# Reshaping a minibinder on a leucine rich repeat variant

The surface that the binder covered was a stretch of helices and loops on a leucine rich repeat variant from Actinomycetes, possibly one domain of a larger protein. It offered aromatic side chains to lean against, with arginines and acidic residues among them. All structures and binding outcomes here came from calculation, and none was measured.

The target sequence: MSTPADHLALASAEKDSTVLRRLAHSPYPFVWQALAANPHTPPSALLDLSAARDSSWNDNRLLRLLAEHPAADATVLRAVRDAVAEKLEEGERPFAAVLALADRPELEAETVRSLGNLAGPRLVYAACSPRD

The starting binder, 73 residues long: MMSREEREFRKEELRARIKNLEEQMKEIDPDFAAWYERNIGELDEADWREFKKIIRELREKLRKYEAELRRLS

Computed backbone of the complex, before any changes:
Amino acid sequence: MSTPADHLALASAEKDSTVLRRLAHSPYPFVWQALAANPHTPPSALLDLSAARDSSWNDNRLLRLLAEHPAADATVLRAVRDAVAEKLEEGERPFAAVLALADRPELEAETVRSLGNLAGPRLVYAACSPRD
Amino acid sequence: MMSREEREFRKEELRARIKNLEEQMKEIDPDFAAWYERNIGELDEADWREFKKIIRELREKLRKYEAELRRLS
């Protein structure tokens, strides 16, 4: 049995995509966040992380990190967008993730615009403006 | 039916989760308010209500993990 500290150390420093993919199934939000911050984490692991859930704070932080990740492709970004939309519909305010997605050219303008509309008037300008 | 080895592993797991929660709670006020004002604007009553809900959620998780750790100790 590997300890949570072992998982965290690997998630932070590892470059091997096979190891990083396996770590995405770890049950610790701090490991998920370390993976989402590790530039070597592959898109398949990022996709798995987009479905990981713990608490409003950890979920919103994770989704922001995934939206900012250099390896996040359009598939990952659409999964993050769907997760953020679900949280907005439930009444949560994952605004950092909304703004991070709005900066991603891999997402179509209409997709970003619809997300800004869900987030409400305070964010609609931010979500629409950067892509004009 | 937890073995001694499983029990010790669960205790280490709980300590890591507790440490992480404690670190989050130390950060959350300055990160939330500062980021929010920089990117969204001044926090209104709804924003403060959401912030208090987040803190309550983390405190409840912390209390639950601490109680389990005491039971296993």

The binder met this surface with two helices and the loop between them. Its first helix ran from the target's N terminus past Y28, F30 and W57 to F95. The loop lay by the target's R122, and the second helix returned past the target's R93, S56 and D54. A script chose the replacements, and each mutant was built on and compared with the best design so far, the baseline.

## 1. Mutant A46G

A46G was predicted to bind more tightly than the starting design. The alanine, in the binder's second helix, only grazed the target's R93, and the glycine did the same. The differences lay nearby: binder D44 gained a salt bridge to R93, while binder Y36 stopped packing against the target's R122. Removing the methyl group may have let the acidic loop residue settle closer to R93. G46 was carried forward.

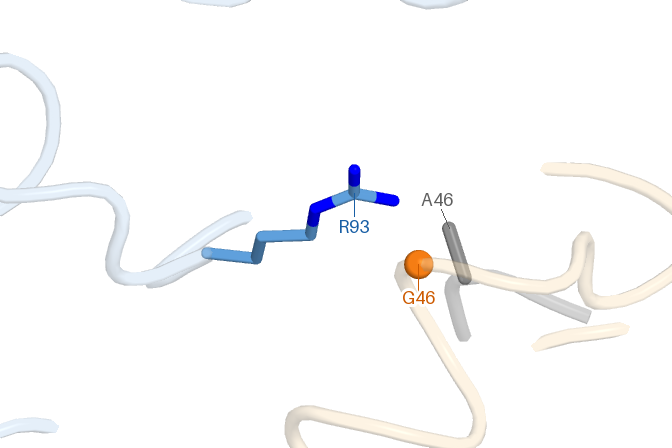
A46G beside the target's R93, with the old side chain in gray, the new one in orange and target residues in blue. Dashes in these pictures mark polar contacts in a single prediction; the text goes by what most predictions agree on, which may be fewer bonds.

## 2. Mutant E27N

With E27N, predicted affinity increased. The glutamate in the first helix had formed a salt bridge with the target's R61, whereas the neutral asparagine made no lasting contact with the target. The contacts did not explain the gain, though the result suggested that this ion pair was dispensable. N27 joined the baseline.

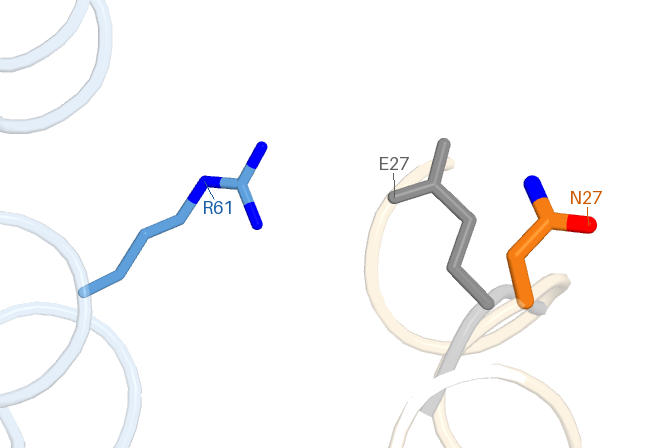
E27N shown with the target's R61.

## 3. Mutant Y36I

Y36I was strongly disfavored by the calculation. The tyrosine, late in the first helix, had rested against the target's F95, and with isoleucine the binder could no longer be placed reliably. A short, branched side chain probably could not supply the reach and flat face of an aromatic ring. The baseline kept Y36.

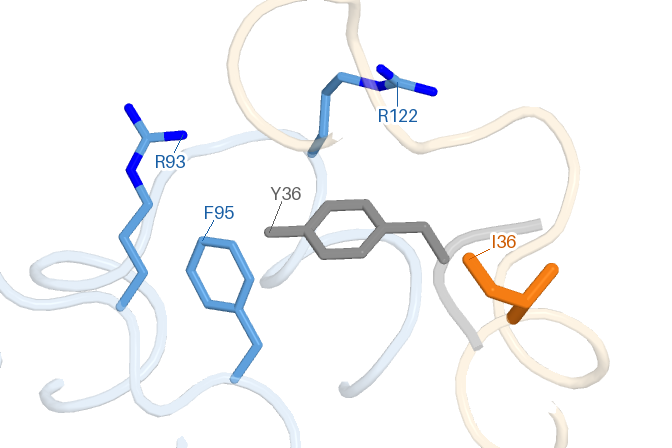
Y36I with the target's R93, F95 and R122.

## 4. Mutant D47F

D47F was predicted to weaken binding greatly. The aspartate, near the start of the second helix, had made salt bridges to the target's R93 and R122. The mutant's position on the target was uncertain, so no new contacts could be read. Phenylalanine removed the charge and added bulk, and either could have been responsible. D47 stayed.

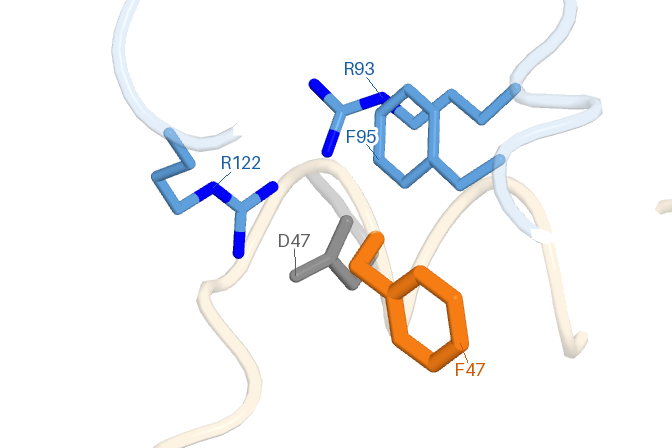
D47F laid onto the baseline's pose, with the target's R93, F95 and R122.

## 5. Mutant E13L

Predicted affinity decreased sharply with E13L. In the first helix, the glutamate had both packed against the target's Y28 and formed a hydrogen bond with it. The mutant gave no trustworthy arrangement of the complex. Leucine can pack on a ring but has no side-chain oxygen to accept a hydrogen bond, so the polar contact may have been the important one. The replacement was dropped.

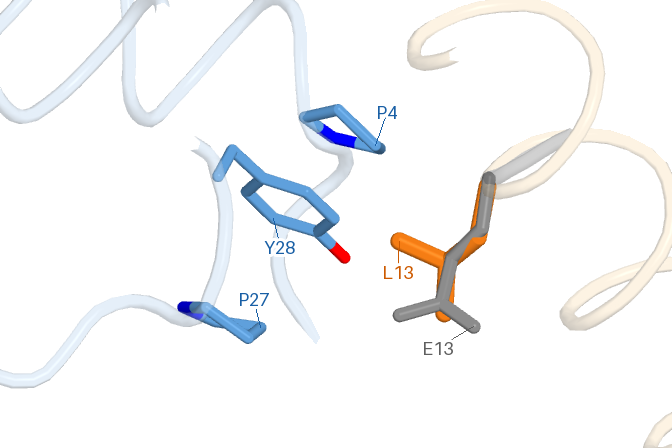
E13L placed on the baseline's pose, near the target's P4, P27 and Y28.

## 6. Mutant D47N

D47N was predicted to bind far more weakly, and its placement was also unreliable. Asparagine is nearly the same size and shape as aspartate, but cannot form its salt bridges to the target's R93 and R122. Taken with D47F, this pointed to the negative charge as what the arginines needed, since bulk could not account for both results. The baseline was unchanged.

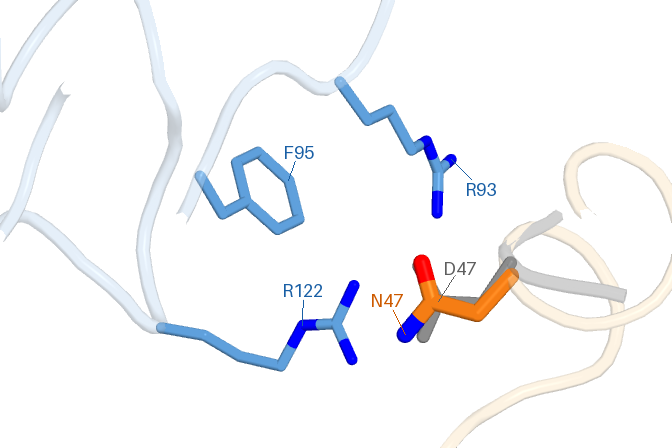
D47N overlaid on the baseline's pose, with the target's R93, F95 and R122.

## 7. Mutant E13S+N20R+K61P

The calculation heavily disfavored E13S+N20R+K61P. In the baseline, binder E13 had bonded to the target's Y28, and binder N20 had touched the target's F30. Binder K61, in the second helix, had packed on the target's D54 and S55 and formed a salt bridge with D54.

No dependable pose emerged for the mutant. Serine is shorter than glutamate, arginine brought a charge beside an aromatic ring, and proline both removed a charge and tends to break helices. The blame could not be divided, and none of the three was kept.

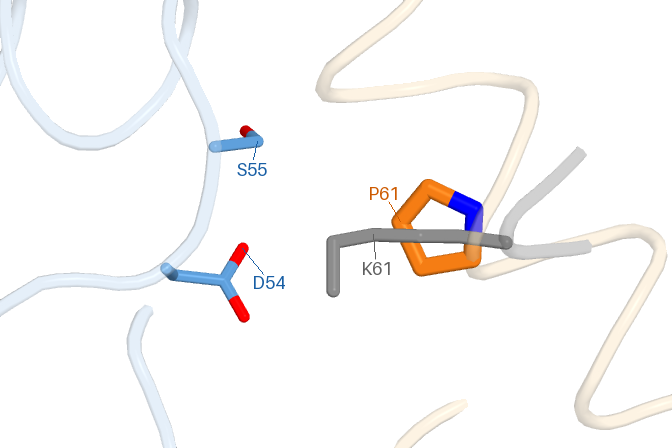
K61P set onto the baseline's pose, with the target's D54 and S55.

## 8. Mutant E57D

E57D brought a large decrease in predicted affinity. The binder's glutamate had reached from the second helix to hydrogen bond with the target's S56, including its backbone. With aspartate, the model could not settle on a convincing complex. The charge was the same but the side chain was one methylene shorter, so reach was the likely problem, perhaps along with aspartate's poorer fit to helices. E57 remained.

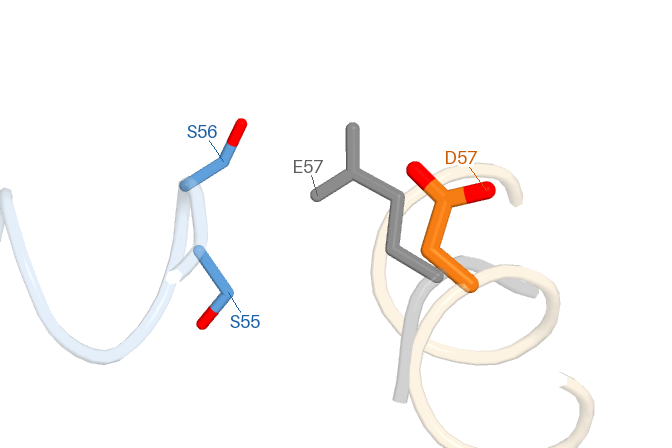
E57D laid onto the baseline's pose, beside the target's S55 and S56.

## 9. Mutant A16L+N20A+K61F

A16L+N20A+K61F was predicted to bind much more weakly. Binder A16 had sat against the target's P4, binder N20 against F30, and binder K61 against D54 and S55. The mutant's placement was too doubtful to reveal new contacts. Leucine might have crowded a snug site, alanine offered F30 less surface, and phenylalanine could not pair with the charge of D54. No single cause was isolated, and the set was discarded.

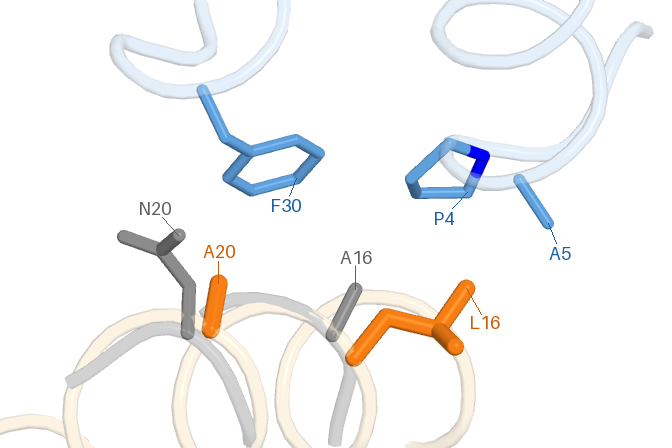
A16L and N20A placed on the baseline's pose, with the target's P4, A5 and F30.

## 10. Mutant N20F

N20F was favored by the calculation. From the middle of the first helix, the asparagine had packed only on the target's F30. Phenylalanine kept that contact and extended it to the target's P29 and N58. Proline and phenylalanine rings make good partners for an aromatic side chain, so the larger residue plausibly covered nonpolar surface that asparagine had left open. F20 entered the baseline.

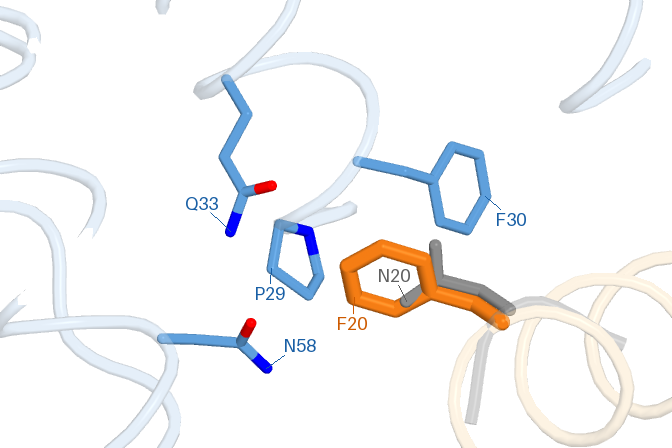
N20F among the target's P29, F30, Q33 and N58.

## 11. Mutant E50D

E50D was predicted to weaken binding severely. The glutamate in the second helix had lain close to the target's E92, an acid facing an acid. The shorter aspartate only brushed the target's G91 and R93, and farther along the helix, binder K61 lost its packing on the target's S55. These modest shifts did not account for so large a drop. The baseline retained E50.

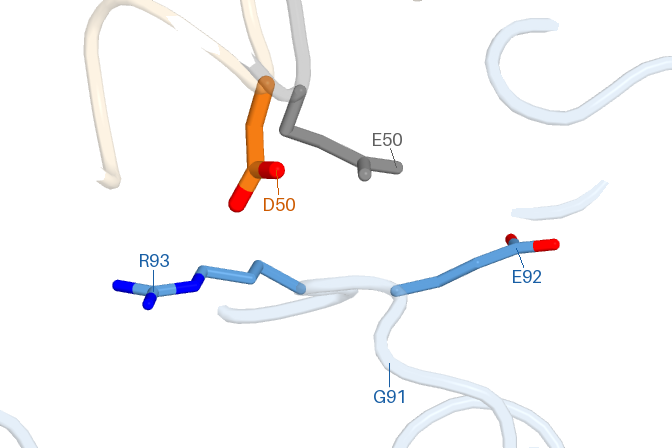
E50D next to the target's G91, E92 and R93.

## 12. Mutant W35F+E50K+I54L

For W35F+E50K+I54L, predicted affinity decreased steeply. Binder W35 had covered the target's F95, A96 and L99, binder E50 had been near the target's E92, and binder I54 had packed on the target's W57.

The mutant could not be positioned with confidence. Phenylalanine offered a smaller ring, and leucine changed the shape presented to W57. Lysine might have suited E92, but the target's positive R93 was also close. Their separate effects stayed unknown, and none was carried forward.

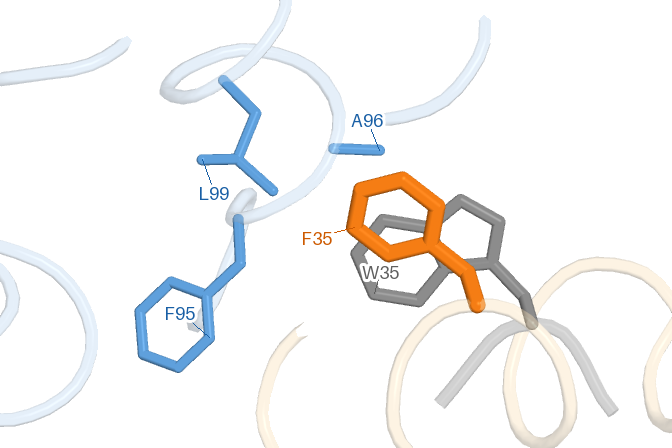
W35F with the target's F95, A96 and L99.

## 13. Mutant D31E+E42R+E50Y

D31E+E42R+E50Y was predicted to strengthen binding. In the first helix, D31 had made no stable contact, while the longer glutamate packed on the target's W57 and formed a salt bridge with its R61. In the loop, R42 kept the hydrogen bond that E42 had made to the target's R122, a backbone contact that survived the reversal of charge.

At binder position 50, tyrosine removed the like-charge pairing with the target's E92. It packed on E92 and R93 and hydrogen bonded to the target's N60, E92 and the backbone of R93. Binder K53 gained a salt bridge to E92 and a hydrogen bond to the target's S56, and binder N39 came to rest on the target's L99, although binder D44 lost its bridge to R93. Both E31 and Y50 offered plausible reasons for the gain, but neither was tested alone. All three replacements were kept.

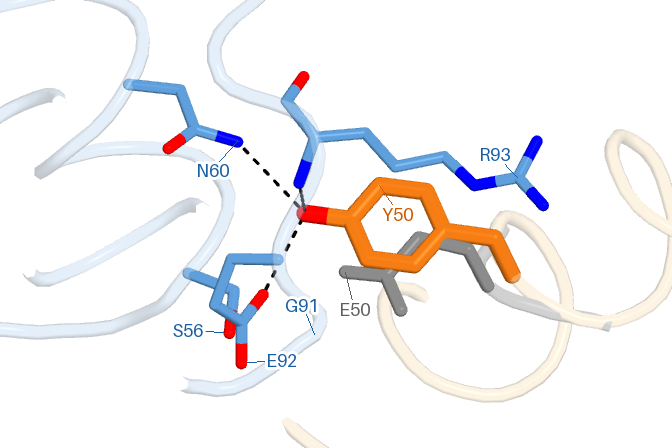
E50Y with the target's S56, N60, G91, E92 and R93.

## 14. Mutant A16V+R17W+N39T

A16V+R17W+N39T was disfavored by the calculation. All three sites lay in the first helix. Valine still touched the target's F30 but traded P4 for A5. Tryptophan packed on the target's P29 and F30, giving up the arginine's packing on Y28 and its hydrogen bond to the backbone of P27. Threonine met the target's L123 in place of L99.

Elsewhere, binder Q24 switched its hydrogen bond from the target's N58 to Q33. Binder F9 and F20 gained packing on the target's P4 and Q33, respectively, while binder F32 left W57 and binder I40 left L123. The helix seemed to have shifted into a poorer fit, for which no one replacement could be blamed. The baseline stood.

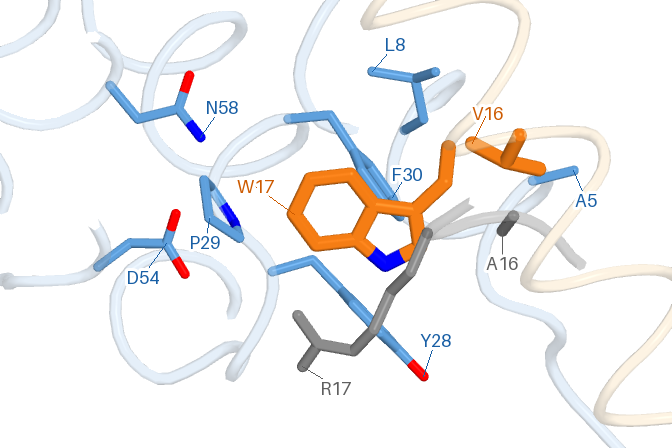
R17W and A16V with target residues including A5, Y28, P29 and F30.

## 15. Mutant I40A

I40A was predicted to bind more weakly. At the end of the first helix, isoleucine had packed on the target's R122 and L123, and alanine held neither contact. Binder W35 lost the target's F95, binder F32 lost W57, and binder E31 lost its salt bridge to R61. New packing, of binder W35 on the target's C128 and binder R42 on its Y125, apparently did not compensate. The isoleucine's bulk probably helped hold this end in place, and it was retained.

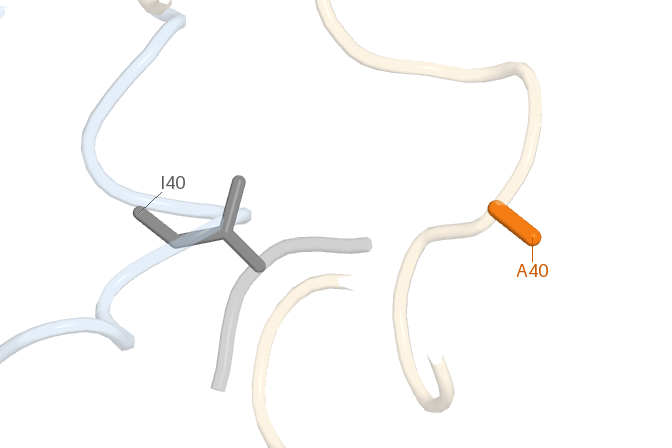
I40A with the baseline binder laid onto the mutant's pose, and no target residue near enough to be drawn.

## 16. Mutant I28A

Predicted affinity was essentially unchanged by I28A. Like the isoleucine, the alanine packed from the first helix against the target's W57. Binder F51 joined in on that ring as binder E31 left it, and binder K53 lost its hydrogen bond to the target's S56. With several binder residues around W57, neighbors may have made up for the smaller side chain. The baseline kept I28.

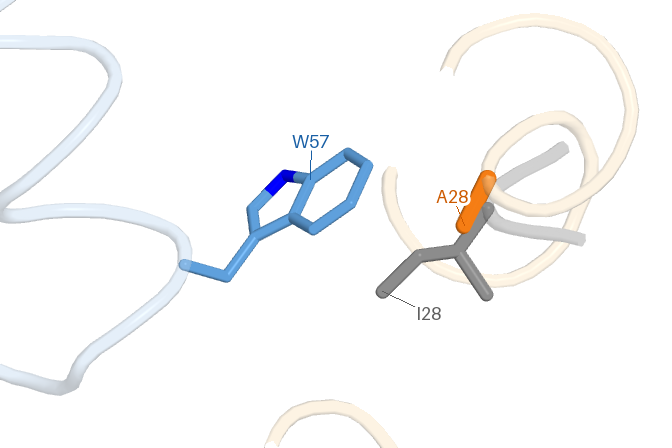
I28A against the target's W57.

## 17. Mutant E12D

The calculation found little to choose between E12D and the baseline. The glutamate, early in the first helix, had packed on the target's T3, while aspartate only skimmed P4. That contact near the edge of the interface seemed to contribute little, and the replacement was not adopted.

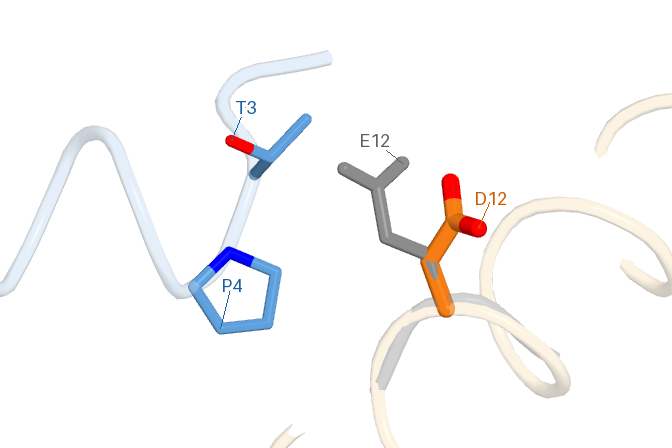
E12D near the target's T3 and P4.

## The final design

The best design overall was mutant 13, which differed from the start by N20F+E27N+D31E+E42R+A46G+E50Y. It was predicted to bind far more tightly than the starting binder, and its interface was modelled with confidence.

The final sequence: MMSREEREFRKEELRARIKFLEEQMKNIDPEFAAWYERNIGRLDEGDWRYFKKIIRELREKLRKYEAELRRLS

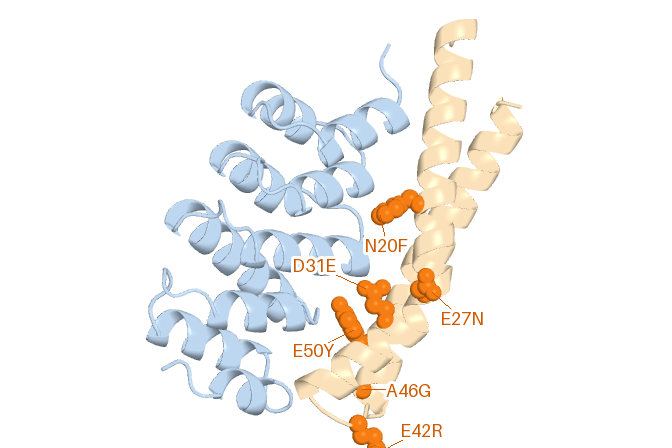
The whole final complex, with the target in pale blue, the binder in pale orange and the side chains that differ from the start as orange spheres.

## What this target wanted from a binder

The predictions favored acids of the right length at particular binder positions: D47 for the target's R93 and R122, E13 for its Y28, and E57 for its S56. Removing the charge at 47 or 13, or shortening the side chain at 57, was heavily disfavored.

They also favored an aromatic ring at binder position 20, over the target's P29 and F30, and a bulky nonpolar residue at 40, against its R122 and L123. Tyrosine was much preferred to isoleucine at 36, although it made no steady target contact in the final model. The neutral, polar ring of Y50 by the target's E92 and R93, and the reach of E31 toward its W57 and R61, were favored as part of a group with R42. Aspartate at 50 was a choice to avoid. Glycine at 46 and asparagine at 27 were each favored with little or no direct contact.

Binder A16, R17, W35, N39, I54 and K61 were changed only in disfavored combinations, so the predictions gave tentative support for keeping them. Binder positions 12 and 28 tolerated the smaller side chains tried. Most of the predicted gain thus came from changes around the charged and hydrogen-bonding anchors at 13, 47 and 57, which were best left intact.